The starting design is a 64-residue minibinder that sits against an acyl-CoA thioesterase from Burkholderiales, close to the end of the target's chain. All structures and outcomes here are computational predictions, and none has been tested in the laboratory.

Target sequence: MNELTPSLSAEHRIEPGWRFGLTARVRWSDLDGFSHVSHRAHFIWFEDVRNAYLAELGFALVSADVPGPVVREVACSYERSLALDEAVVITARTEWFGRTSFAMNYAIWSRGLVARGSAICVWFHNRASSKTPLPVALCDGMTRDGAIRRIAAGSVSST

Starting binder sequence: GKEYPFPAIVELNGKEYPGSAILTLPSEDNPEYDLRVRFPNIDDEDAEEAYRLVREAVEEILSQ

The predicted pose of the binder on its target:
């Protein structure tokens, strides 16, 4: 469920263009041995917001028999550290999609920008061990979110 | 028929061409789709193939 609201956007100074997000708090288990938020915590938040984003579009990951996202690449750029029990908002949007792949942008906000992230994902049927085309309904939702369709030679599979 | 406009980037010959397309879906009165594309900065030698790539992507979508 989308938890991003206009009041949260104002409170956390979230930039225009983000339409989907989740809330979280920095927990003791997010800290490393130096009492800093572990770099792993950001990637867990990105995965959580990605799964919620896809579920909002009707594509919850429910089993290996249903195609879903497999991460090819992830990145995070850290702007500032977070304290224990600090409230954050994690936002997500799709930047682009192709036939079987899509790129997402993420950001973490706490009264300003904390971190930016990205992922390149492939739509993948785990039981069949193969890439599958993004469903039309998913592509429509990503387009409404502002994503650009990328078309390349060899991106169209013959049937 | 219903019009479905969308932005697109065509990747061709090591180049990226941002542009847009308008797909007009078939209807009872007109059983054929129509596809119009605009790639403002496309090199002349790439224009025909770029249109073909968009058409192929649209036809795959329509066959689903």

The binder's first strand pairs with a target strand. Binder I9 makes backbone hydrogen bonds with target R149 and I151 and rests against I148 and R150. Binder E11 extends the pairing at I151 and lies against R150 and A152, and both E11 and E16, on the second strand, form salt bridges with R150.

The binder's helix supplies the other side of the interface. Its L53 meets target A152 and A153, V54 and A57 meet I151, E56 meets V156, and I61 meets V136. Binder E60 lies against target V156 and R99, forming a salt bridge with the arginine.

Each candidate is built on the best design so far, called the baseline, and compared with it. Substitutions always refer to the binder.

What happens when Y4F and P7G in the first strand are combined with P31D in a loop and I61L in the helix?

Result: The candidate underperforms badly in silico and is dropped. In the baseline, Y4 and P31 have no lasting contact with the target, P7 grazes target A147, I148 and R149, and I61 rests on V136. The candidate cannot be placed reliably on the target, so its contacts are unknown and no single substitution can be blamed.

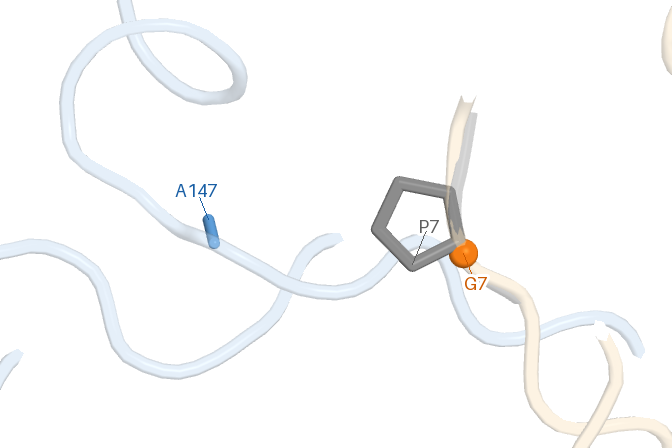
P7G near target A147, with the old side chain in gray, the new one in orange and target residues in blue. In every panel, a dashed line is a polar contact in that particular model; the text follows the consensus of the predictions, so the two can differ.

How does E60S, in the helix, fare on its own?

Result: It is expected to hurt a great deal, and the baseline stays. Glutamate reaches target V156 and R99, whereas serine leaves the binder's position uncertain. Serine is both short and uncharged, so the lost packing, the lost salt bridge or its weaker preference for helices could each contribute.

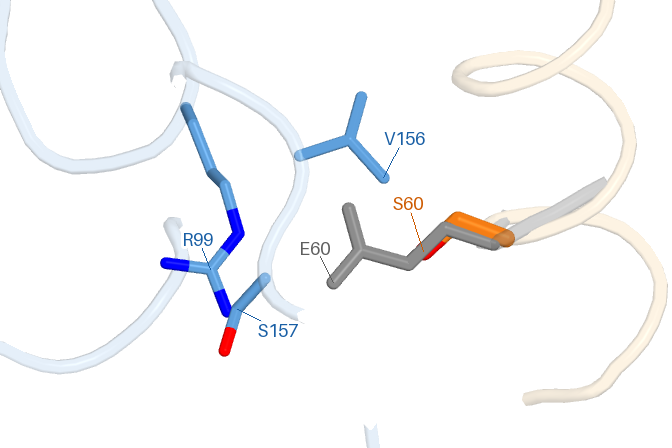
E60S laid onto the baseline's pose, with target R99, V156 and S157.

What about V10I in the first strand, together with V54H, E56R and E60I in the helix?

Result: This set underperforms in silico by a wide margin and is discarded. It alters binder residues lying by target I151 (V54 and, faintly, V10) and V156 (E56 and E60), and no dependable pose emerges. The helix becomes more positive near an arginine-rich surface and gains a polar ring beside I151. Either may be unfavorable, but the effects cannot be separated.

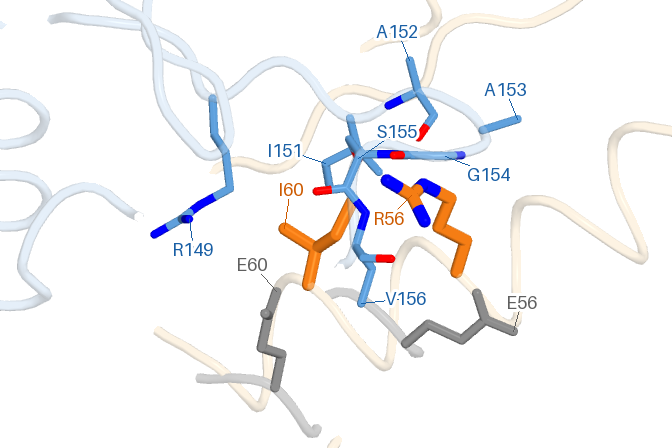
E60I and E56R laid onto the baseline's pose, with target residues including R149, I151 and V156.

How does the binder respond to A8H in the first strand, A57L and E60K in the helix, and Q64H at its end?

Result: The combination is expected to hurt and is not kept. Originally A8 just brushes the target strand, A57 sits on target I151, and Q64 skims V136. E60K puts a positive charge where glutamate paired with target R99, while A8H and A57L add bulk. Repulsion and crowding are both plausible, though the resulting placement is too uncertain to tell.

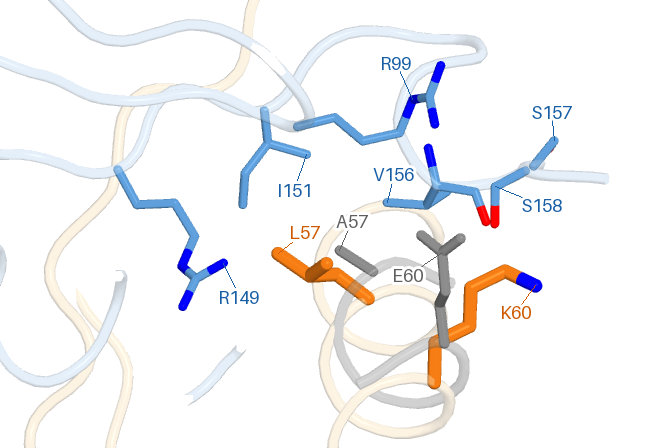
E60K and A57L, with target residues including R99, I151 and V156.

What does I9Y do in the first strand?

Result: A large loss in silico leaves the baseline unchanged. I9 is central to the strand pairing, with its side chain against target I148 and R150, and with tyrosine the binder finds no convincing pose. Both residues can make the same backbone hydrogen bonds, which suggests that compact, branched isoleucine fits a space that a long aromatic side chain does not.

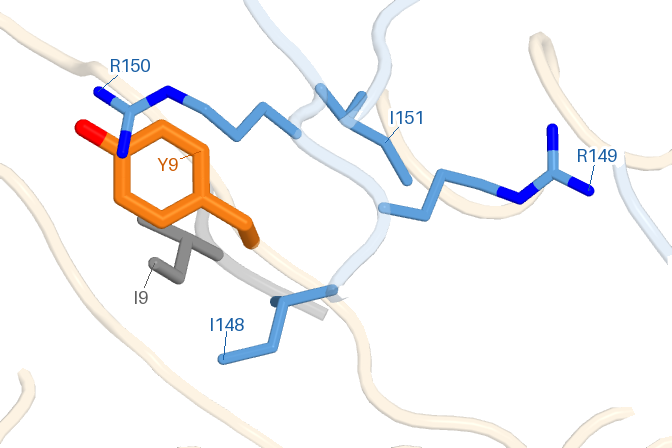
I9Y laid onto the baseline's pose, with target I148, R149, R150 and I151.

What happens when P7G is made alone?

Result: It underperforms in silico and is set aside. Proline only grazes target A147 to R149, yet glycine leaves the placement unresolved. Glycine has no side chain to pack and makes the backbone more flexible, which may loosen the strand. The drop is smaller than in the first candidate, suggesting that the other substitutions there added to the damage.

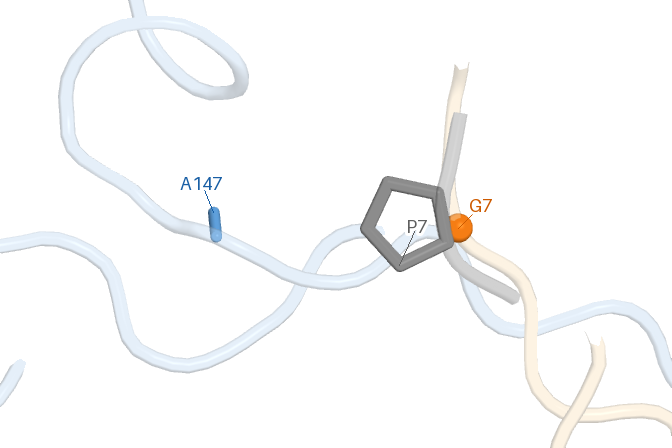
P7G beside target A147.

And F6L, one position earlier in the strand?

Result: This substitution is expected to hurt severely, so phenylalanine stays. F6 makes only glancing contact with target R149, but leucine yields no reliable complex. So faint a contact does not explain the loss; the ring may instead support the binder's own fold.

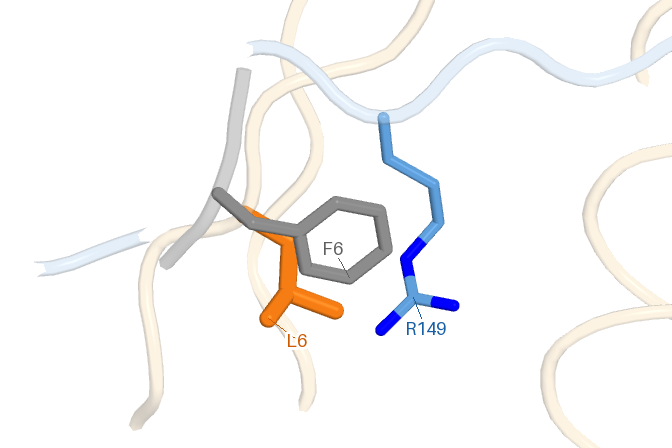
F6L laid onto the baseline's pose, with target R149.

How do V10Y, E11I and E16Y in the strands perform alongside L53W in the helix?

Result: Together they underperform heavily in silico and are rejected. Replacing E11 and E16 removes the charges that pair with target R150. Large rings also replace V10, at the fringe of target I151, and L53, against A152 and A153. No trustworthy pose remains. The lost salt bridges are a reasonable suspect, but this candidate does not isolate them.

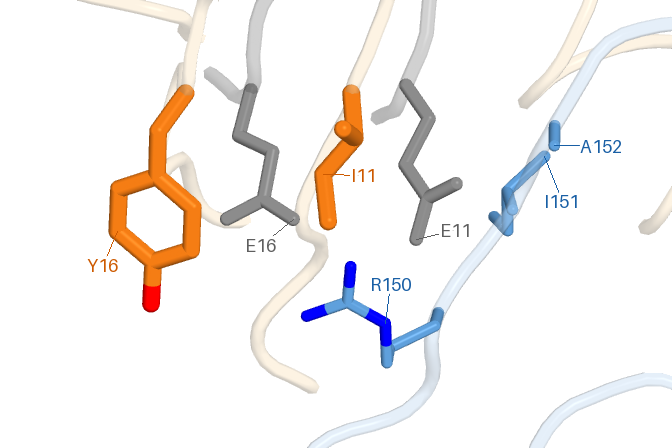
E11I and E16Y laid onto the baseline's pose, with target R150, I151 and A152.

What is the effect of A8W in the first strand?

Result: Tryptophan is expected to hurt, and alanine is retained. A8 lightly touches target I148, R149 and I151, while the candidate has no well-defined position on the target. The largest side chain may be hard to accommodate so close to the paired backbones.

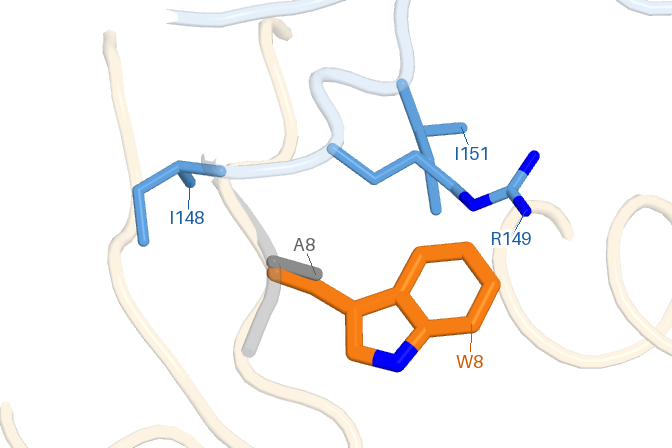
A8W beside target I148, R149 and I151.

How does L53R, in the helix, compare?

Result: The candidate falls far short of the baseline in silico and goes no further. Leucine covers target A152 and A153, and with arginine the docking becomes uncertain. Those small nonpolar residues offer no partner for a charge, so a moderately sized hydrophobic side chain probably suits them better.

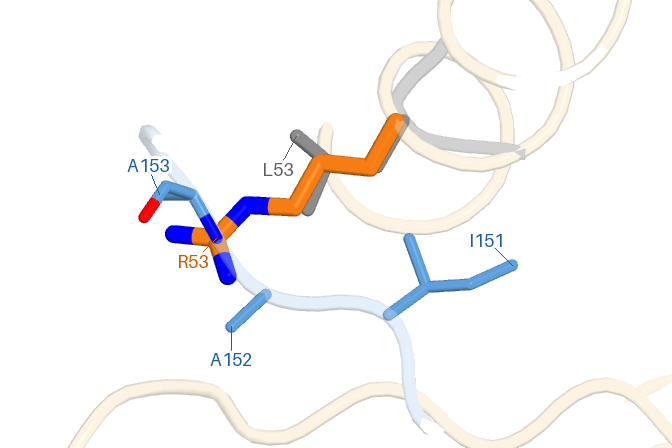
L53R laid onto the baseline's pose, with target I151, A152 and A153.

What happens with P7K in the first strand?

Result: It outperforms the baseline in silico and takes its place. Where proline only grazed the target, K7 hydrogen bonds to the backbone of target G146, lies against I148 and makes a backbone hydrogen bond with R149. Elsewhere, binder Q64 settles onto target V136.

Proline lacks the backbone NH that strand pairing uses, so replacing it can extend the pairing. Glycine also has that NH and underperformed, so lysine's side chain probably matters too, offering a hydrocarbon stem for packing and a polar tip.

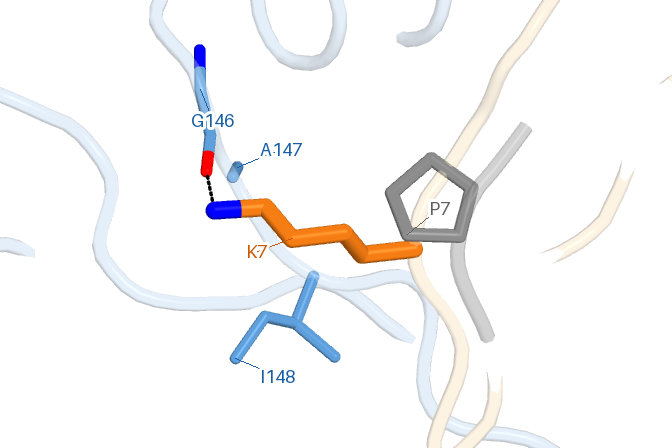
P7K beside target G146, A147 and I148.

With K7 in place, what does A8Y do next door?

Result: The candidate underperforms in silico and is not carried forward. Tyrosine packs against target R149 and I151, which alanine merely brushed, but binder K7 loses its contact with I148. A new contact can thus come at a neighbor's expense. Together with the tryptophan result, this suggests that position 8 is poorly suited to bulky rings.

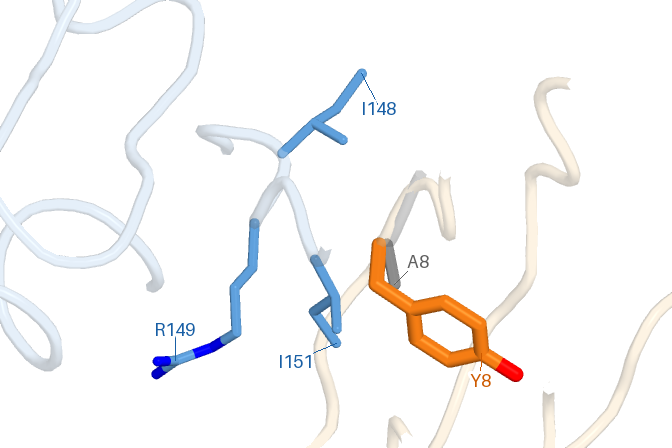
A8Y beside target I148, R149 and I151.

How does Y4F fare alone, early in the first strand?

Result: It performs about the same in silico, so the baseline keeps its tyrosine. In this baseline, unlike the starting design, Y4 rests against target D140 and hydrogen bonds to it. Phenylalanine lacks the hydroxyl and lies against target T143 instead. The two arrangements appear roughly interchangeable, so that hydrogen bond seems dispensable.

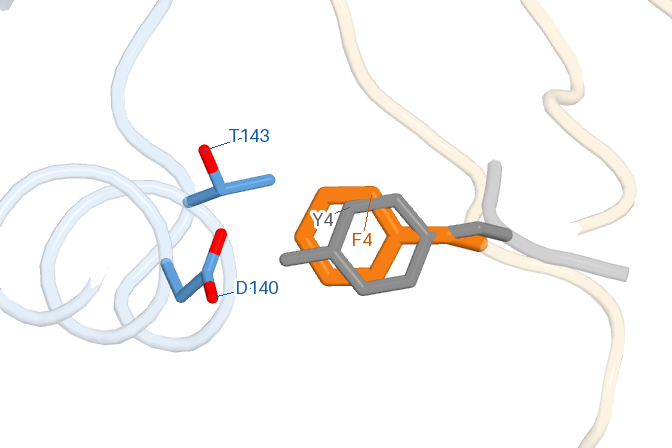
Y4F beside target D140 and T143.

What about E11Q, farther along the same strand?

Result: It is expected to hurt greatly, and glutamate stays. E11 forms a salt bridge with target R150, pairs with the backbone of I151 and touches A152; with glutamine, no pose can be trusted. Because glutamine is nearly the same size and shape but neutral, the negative charge facing R150 is the likeliest requirement.

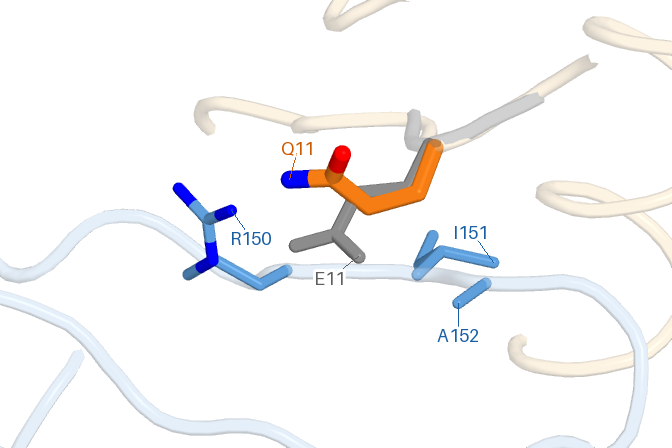
E11Q laid onto the baseline's pose, with target R150, I151 and A152.

What does A57V do in the helix?

Result: The candidate outperforms the baseline by a wide margin in silico and replaces it. Alanine reached only target I151, whereas valine also meets R149 and V156. Binder E60 gains packing on V156 and loses its salt bridge with R99, which is evidently not essential here.

Valine's extra methyl groups probably fill a gap between the helix and the target. Leucine appeared here only among other substitutions in an underperforming candidate, so whether a larger side chain could fit remains open.

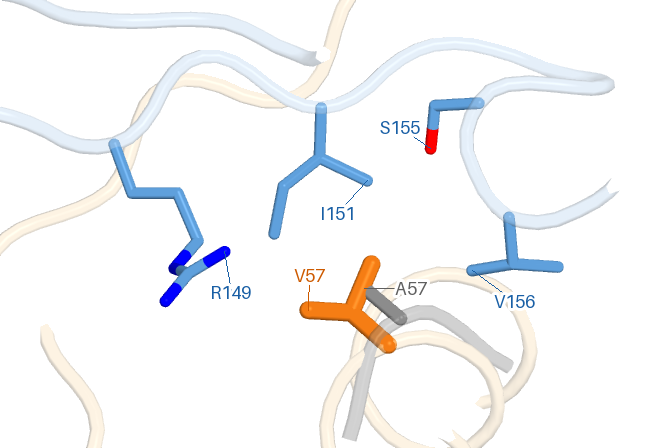
A57V beside target R149, I151, S155 and V156.

How do K2E near the binder's start, G19A in the second strand, and R55K and E60Y in the helix perform together?

Result: The set is expected to help and becomes the baseline. Positions 2, 19 and 55 have no lasting target contact before or after. Y60 keeps glutamate's contact with target V156 and also reaches V136, while binder E11 loses its packing on A152.

An aromatic ring spanning these valines is a plausible source of the gain, and it fits the idea that serine was too small here. Still, E60Y is not tested alone, and the other substitutions could act through the binder's fold or charge.

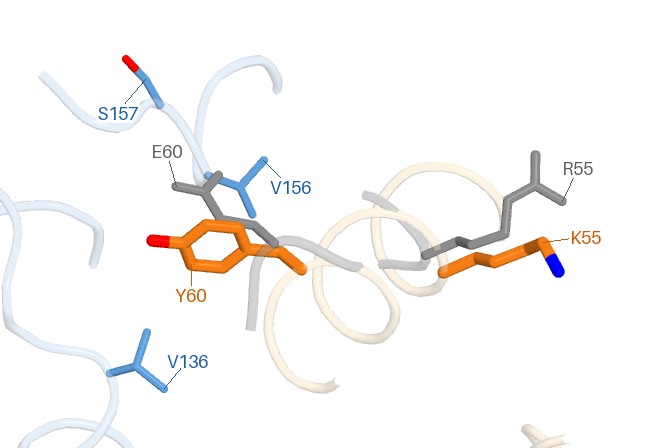
E60Y and R55K, with target V136, V156 and S157.

The best design overall carries K2E, P7K, G19A, R55K, A57V and E60Y. It far outperforms the starting design in silico, and its interface is predicted with confidence.

Final binder sequence: GEEYPFKAIVELNGKEYPASAILTLPSEDNPEYDLRVRFPNIDDEDAEEAYRLVKEVVEYILSQ

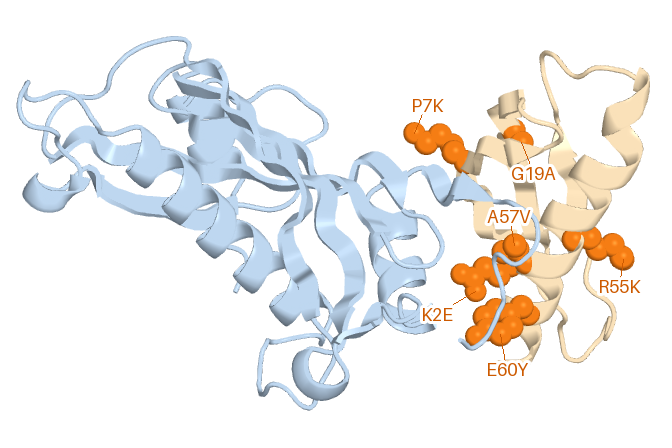
The whole final complex, with the target in pale blue, the binder in pale orange and side chains that differ from the start as orange spheres.

For this target, the predictions favor a binder strand paired with target R149 and I151 through binder positions 7, 9 and 11. They favor lysine at 7 to reach target G146 and I148, compact isoleucine at 9, and a negative charge at 11 facing target R150, with E16 alongside. Position 4 accepts tyrosine or phenylalanine near target D140 and T143.

On the helix, they favor nonpolar packing: leucine at 53 against target A152 and A153, valine at 57 among R149, I151 and V156, and, less certainly, tyrosine at 60 across V136 and V156. Binder E56 and Q64 add contact with target V156 and V136, respectively. The predictions argue against glycine at 7, bulky rings at 8 or 9, neutralizing E11, arginine at 53, serine at 60, and trading F6 for leucine, even though F6 hardly meets the target.